Scientist: The binder covers a helical surface, rich in charged side chains around a few hydrophobic ones, on a HEAT repeat-containing protein from Halobacteriales.

The target sequence, possibly one domain of the protein, is: MEDLPTDVRTVLSQLFAEGRRALAEDDDPATARESVTSAASVVRNKLPDGEFKRELRHGCERVVDLLDTGDEPADADAAVEYLAAMERRLDAVE

The starting minibinder, of 83 residues, is: SLAEATVRVQRLVVKAALKLVRMVKKIKAEGGTEEEVEKAVEEVKKELLKILEEKEGGSPALVEYGIKLYDIYARVLVEADSN

The two are predicted to dock like this:
């Protein structure tokens, strides 16, 4: 069985969407980091090992790095792009 | 529009789910039980229901959608923390 129960896909998609909206609409990187950190926990614990899990794990790490850097400017636009890409990747899994 | 209201509900639910995650992490860090986690899940659900009724109570379908979505979040996120 490949994976991805509908509930897990829904939760991940919504957490990534909230991260994107928090950045794009609210300028709220703290909420975005929190949402993505929760998504990363779901990816780690609910997805089977494989390329899909590695891809989403890397995407979550990239977003956190882009938002949580004290000595470089935060790149909210890049983070939004990663979040949108992960939403699209989740939509492609049927 | 219905699409805008749906997004508003989704965002309220995610905020409730993130609050739940913070509460569960604190409960587990302090040696709390599964019963305490279940109580936190229900407490957040009651708070979310009140907010949904206040903001979207004119649409019982949207309120029900929000609560069902929260139930999914609570299960998935709490189980992820248990592993």
């Amino acid at each position: 069985m490949e994976d991805l129960p509908t509930d897990v896909r829904t939760v991940l998609s919504q957490l990534f969407a909230e991260g994107r909206r928090a950045l794009a609409e609210d300028d709220d990187p703290a909420t975005a980091r929190e949402s993505v950190t929760s998504a990363a926990s779901v990816v780690r614990n609910k997805l089977p090992d494989g390329e899909f899990k590695r891809e989403l794990r890397h995407g979550c790490e990239r977003v956190v790095d882009l938002l949580d850097t004290g000595d470089e400017p935060a790149d909210a636009d890049a983070a939004v792009e990663y979040l949108a890409a992960m939403e699209r990747r989740l939509d492609a899994v049927e | 529009s219905l699409a805008e209201a749906t997004v508003r509900v989704q965002r309220l639910v995610v905020k409730a789910a993130l609050k739940l995650v913070r509460m569960v992490k604190k409960i587990k860090a302090e040696g709390g039980t599964e019963e305490e986690v279940e109580k936190a899940v229900e407490e957040v659900k009651k708070e979310l229901l009140k907010i949904l009724e206040e903001k979207e109570g004119g649409s019982p379908a949207l309120v029900e959608y929000g609560i069902k979505l929260y139930d999914i979040y609570a299960r998935v996120l709490v189980e992820a923390d248990s592993n």

How do they meet?

Colleague: The binder's first helix lies against target Q14, E18, R21 and E34, and its third against target D7, V11, L15 and V42. All the structures and binding effects we discuss are computed, not measured.

Scientist: Each variant is compared with the parent sequence, the best so far. Binder R11 forms salt bridges with target E18, E25 and D26 and rests against R21. What does R to T at position 11 do?

Colleague: Predicted affinity falls. Threonine only grazes target E18 and R21, probably lacking both the reach and the charge to engage the acidic cluster.

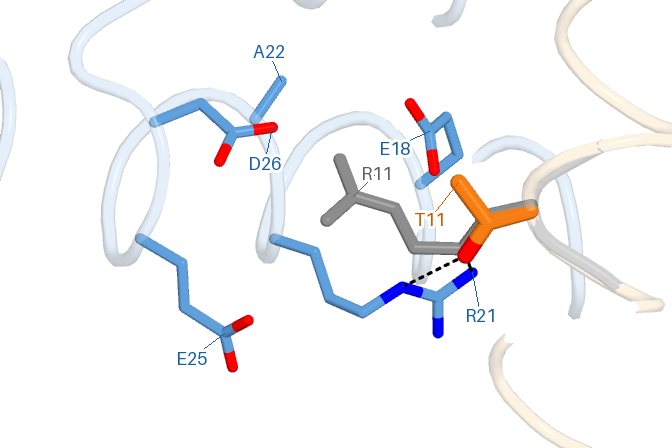
R to T at position 11 near target E18, R21, E25 and D26, with the old side chain gray, the new one orange and target residues blue. These views use one predicted model apiece and draw its polar contacts as dashes; the description keeps to bonds found in a majority of the models.

Scientist: What about R to E at position 11 with K to A at position 15, where the lysine pairs with target E18?

Colleague: The modelled interface deteriorates sharply. Binder E11 pairs with target R21, while A15 makes no lasting contact. Removing two positive charges and adding an acid beside an acidic patch is the likely cost.

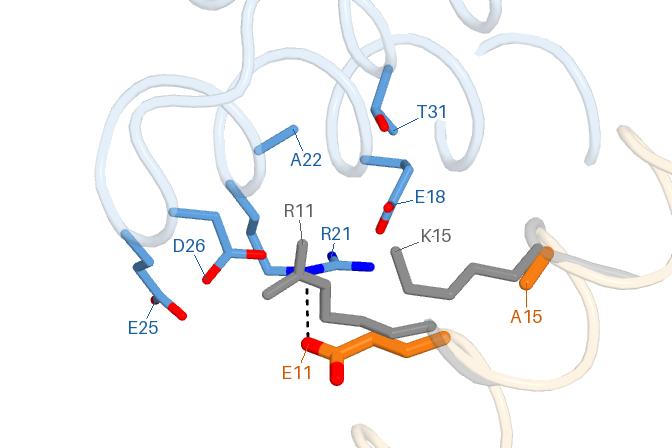
R to E at position 11 and K to A at position 15, near target E18, R21, E25 and D26.

Scientist: Binder V7 leans on target R21, and V14 on target E18. Suppose we take V to Q at position 7 and V to D at position 14?

Colleague: The calculation strongly disfavors the pair. Q7 keeps its contact, and D14 pairs with target R21 but sits close to E18. Repulsion between the acids may contribute, though neither mutation is isolated.

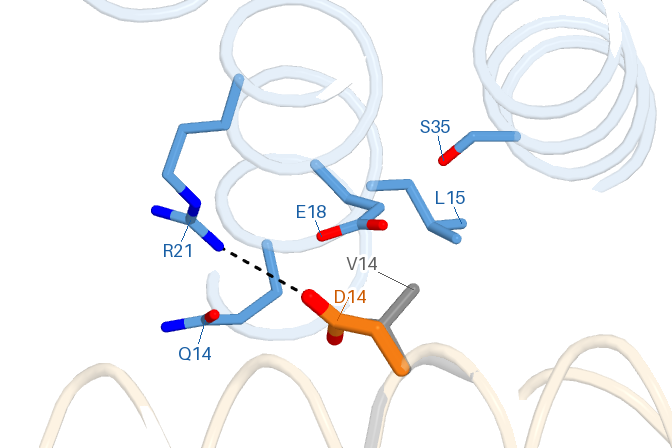
V to D at position 14, near target Q14, E18 and R21.

Scientist: And L to D at position 77? The leucine just brushes target V11, L15, S38 and V42.

Colleague: Predicted affinity is essentially unchanged, so the parent sequence stays. Aspartate skims the same residues except L15, suggesting that this position contributes little here.

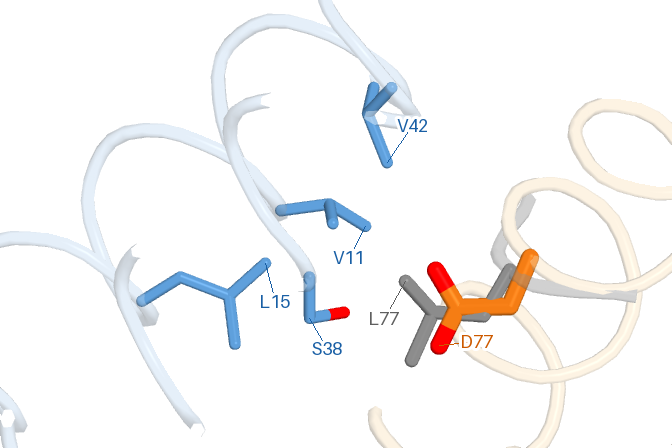
L to D at position 77, near target V11, L15, S38 and V42.

Scientist: How about R to M at position 11, facing the acidic cluster, with I to A at position 72, which touches target D7?

Colleague: The modelled interaction gets much weaker. A72 still touches target D7, and M11 lies against target R21 without any salt bridges. Length without charge seems insufficient, although the alanine may share the blame.

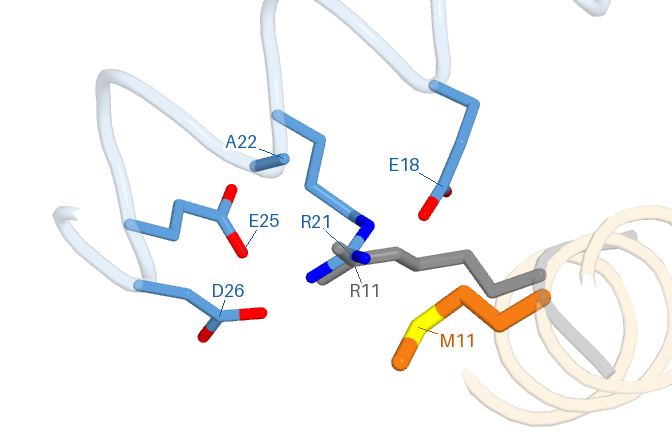
R to M at position 11, near target E18, R21, E25 and D26.

Scientist: Binder R22 forms a salt bridge with target E34, and N83, in the terminal loop, touches target N45. What of R to E at position 22 with N to R at position 83?

Colleague: The predicted effect is negative. E22 loses hold of the target, while R83 stays against N45. An acid may be unwelcome near target E34, or an arginine near target K46; this variant cannot separate them.

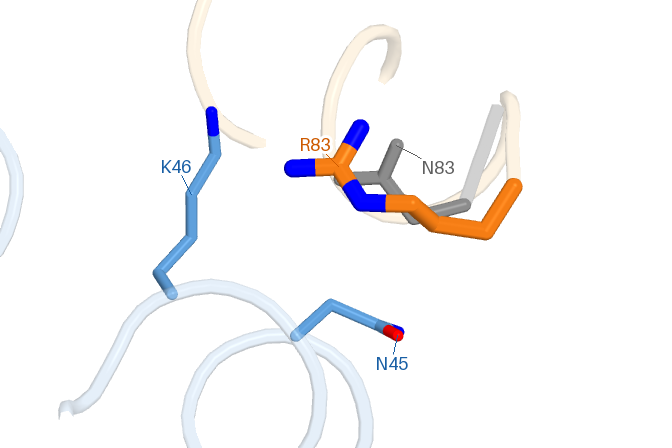
N to R at position 83, near target N45 and K46.

Scientist: And N to S at position 83 alone, at that same contact with target N45?

Colleague: The calculation is about indifferent, and the mutation is not kept. Serine also touches N45, so that contact apparently doesn't require asparagine.

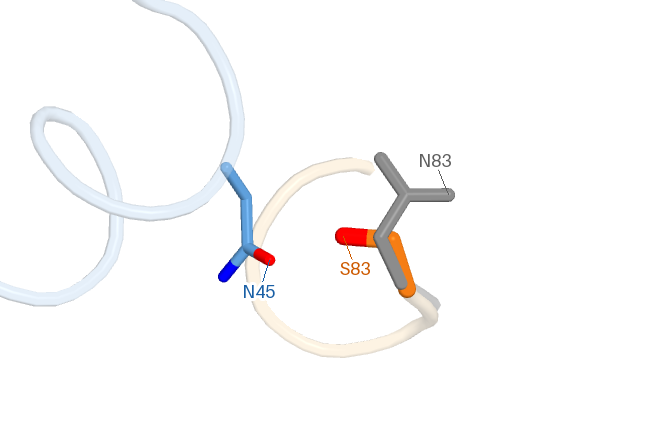
N to S at position 83, beside target N45.

Scientist: Binder R75 pairs with target D7, and V76 nestles against target D7, V11 and V42. What follows from R to K at position 75 and V to A at position 76?

Colleague: Predicted affinity falls steeply. K75 has no stable partner, and A76 only grazes target V42 and K46. Losing both the salt bridge and the hydrophobic packing probably outweighs contacts gained elsewhere.

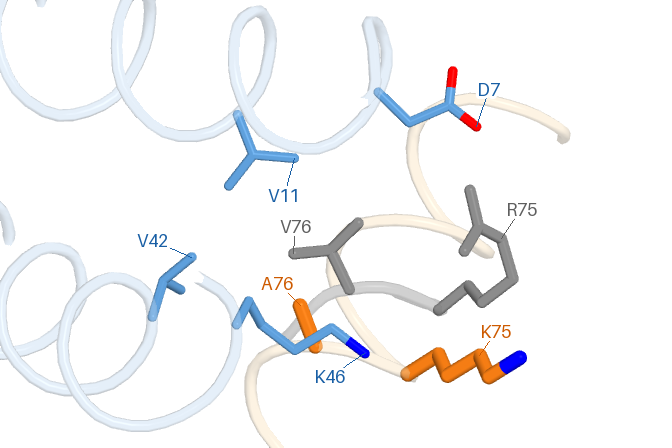
R to K at position 75 and V to A at position 76, near target D7, V11, V42 and K46.

Scientist: Take V to W at position 7 and R to Y at position 75, whose original residues meet target R21 and D7, respectively.

Colleague: That variant is disfavored by the calculation. W7 still lies against target R21, but Y75 makes no persistent contact. The missing salt bridge to D7 is a plausible cause, though tryptophan's bulk could also matter.

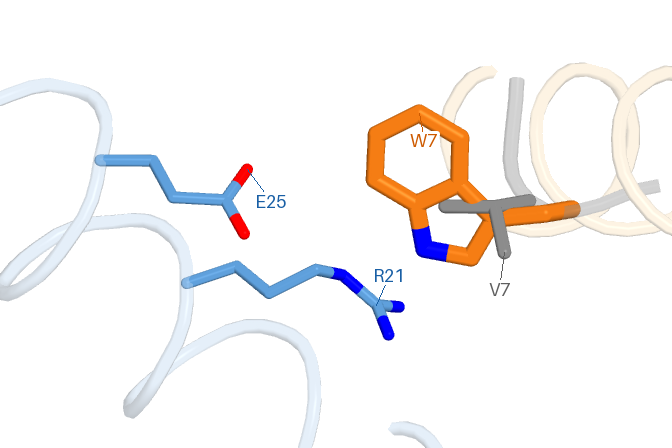
V to W at position 7, near target R21 and E25.

Scientist: Binder L18 sits against target E34 and S35. What does L to R at position 18 bring?

Colleague: The modelled interface deteriorates. Arginine gains salt bridges to target E18 and E34 but leaves S35, and binder Y73 loses its packing against target Q14. The new charge pairs apparently don't repay the loss of leucine's fit.

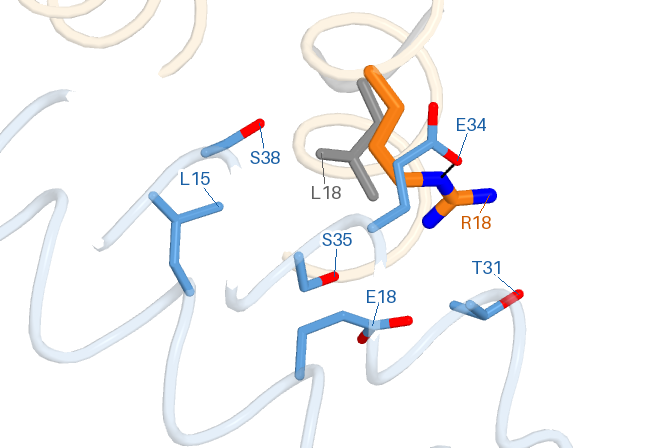
L to R at position 18, near target E18, E34 and S35.

Scientist: What about I to T at position 72, against target D7?

Colleague: Predicted affinity holds about level, and the parent sequence is retained. Threonine keeps the contact, so a smaller, more polar branched residue seems adequate.

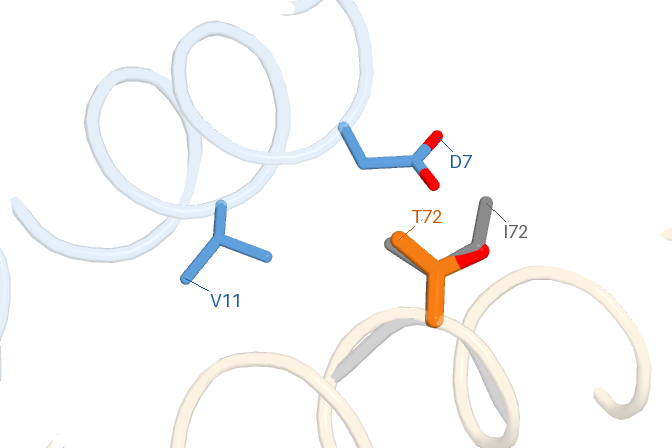
I to T at position 72, near target D7 and V11.

Scientist: Binder Q10 touches target Q14, and R22 pairs with target E34. How do Q to N at position 10 and R to P at position 22 fare?

Colleague: The modelled interaction gets weaker. N10 still reaches target Q14, whereas P22 is out of contact. Proline lacks the backbone hydrogen a helix needs and may distort the first helix, but its effect isn't isolated.

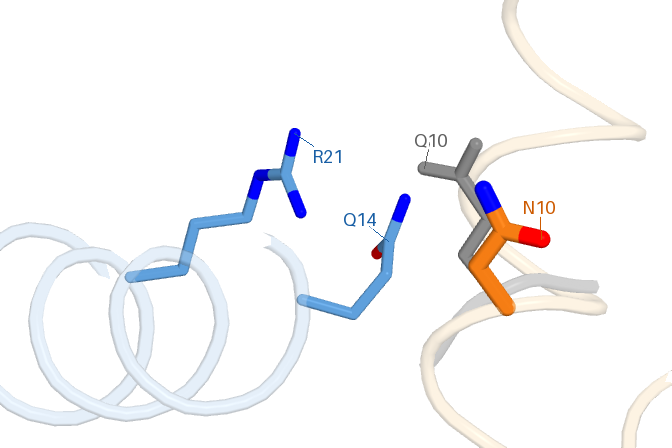
Q to N at position 10, near target Q14 and R21.

Scientist: And R to K at position 11, where arginine bridges target E18, E25 and D26?

Colleague: The predicted effect is negative. Lysine makes only glancing contact with those acids and R21. Charge alone seems insufficient: arginine's broad guanidinium group can hydrogen-bond to several partners in a way lysine probably cannot match here.

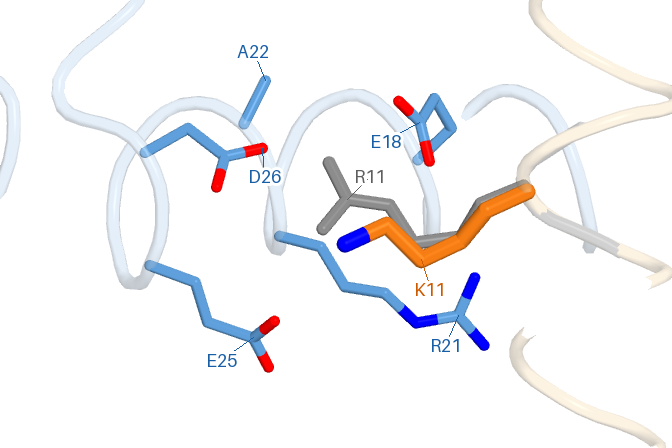
R to K at position 11, near target E18, R21, E25 and D26.

Scientist: Binder K28 has no regular target partner, while A80 touches target V42 and makes a backbone hydrogen bond to N45. What about K to L at position 28 with A to M at position 80?

Colleague: Predicted affinity rises, and this variant becomes the parent sequence. Neither new residue holds a consistent target contact. Binder Y73 trades packing for a hydrogen bond with target Q14, and binder V7 and R75 lose some packing. These contacts don't explain the gain, and neither mutation can take sole credit.

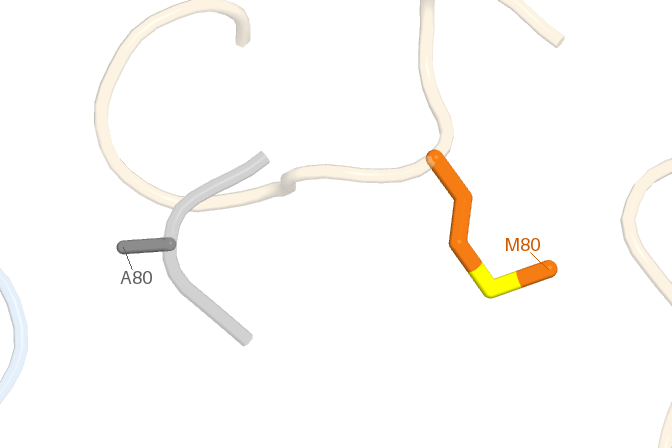
A to M at position 80, with the old binder laid onto the new pose and no target residue close enough to draw.

Scientist: On that parent sequence, binder D81 has no lasting target contact. What does D to L at position 81 do?

Colleague: The calculation disfavors it. Leucine finds no partner either. Contacts shift both ways elsewhere, including binder V76 leaving target V42, but they give no clear cause.

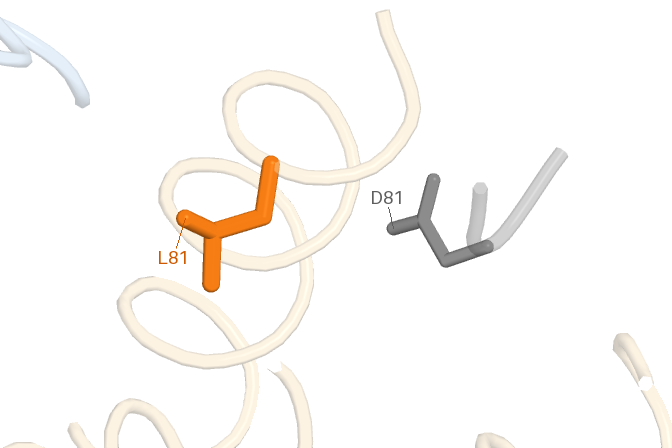
D to L at position 81, with the old binder laid onto the new pose and no target residue near enough to show.

Scientist: And R to H at position 22, the partner of target E34?

Colleague: The predicted effect is roughly neutral, so arginine stays. Histidine gives up the contact, suggesting that this salt bridge is dispensable. The earlier glutamate and proline variants therefore probably suffer from something beyond its loss.

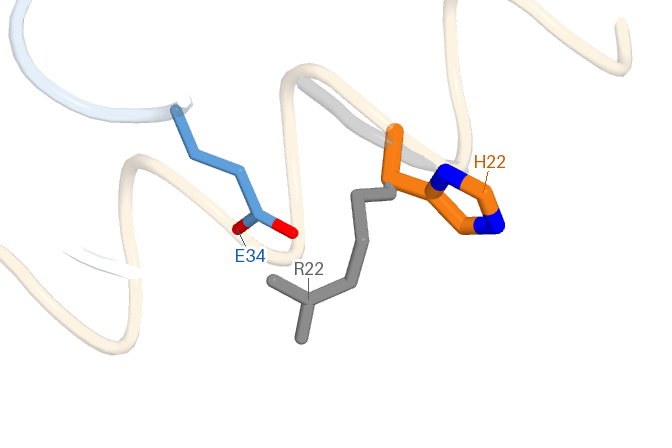
R to H at position 22, near target E34.

Scientist: Binder Y73 now rests on target V11 and L15 and hydrogen-bonds to Q14. What happens with Y to M at position 73?

Colleague: The modelled interface improves, and the mutation is carried forward. Methionine lies against all three residues, while binder V7 regains target R21 and V14 reaches target Q14. A flexible hydrophobic chain probably fits this patch better than a rigid ring, even without the hydrogen bond.

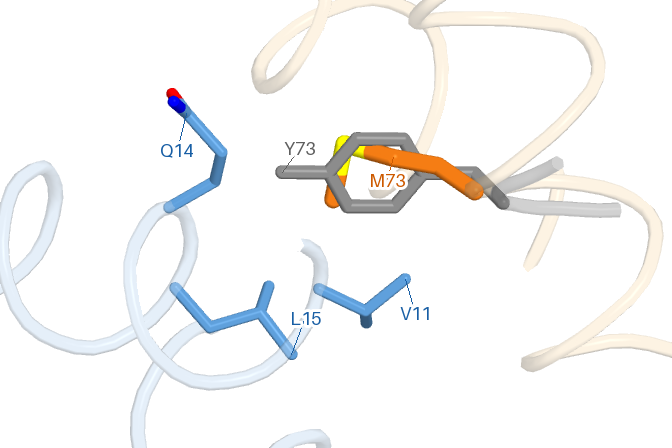
Y to M at position 73, near target V11, Q14 and L15.

Scientist: Which design comes out best overall?

Colleague: The one combining K to L at position 28, Y to M at position 73 and A to M at position 80. The calculation favors it far above the start and predicts its interface with confidence. In this complex, binder M80 does settle against target S41, V42, N45 and K46.

Its sequence is: SLAEATVRVQRLVVKAALKLVRMVKKILAEGGTEEEVEKAVEEVKKELLKILEEKEGGSPALVEYGIKLYDIMARVLVEMDSN

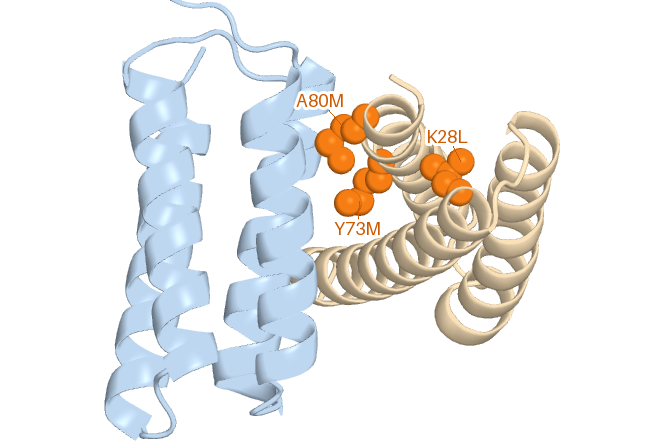
The whole final complex, with the target pale blue, the binder pale orange and side chains that differ from the start as orange spheres.

Scientist: So what does this target want from a binder?

Colleague: On the first helix, the predictions favor arginine at position 11 for target E18, E25 and D26, with valine at 14 and leucine at 18 for packing. On the third, they favor methionine at 73 against target V11, Q14 and L15. Paired mutations also support arginine at 75 for target D7, valine at 76 for target V11 and V42, and methionine at 80 together with leucine at 28. Binder positions 22, 72, 77 and 83 each tolerate at least one substitution.

The predictions argue against replacing binder R11, even with lysine, and against arginine at 18 or leucine at 81. Less directly, they discourage an acid at 14 and glutamate or proline at 22. Charged as this surface is, an extra salt bridge does not guarantee higher predicted affinity.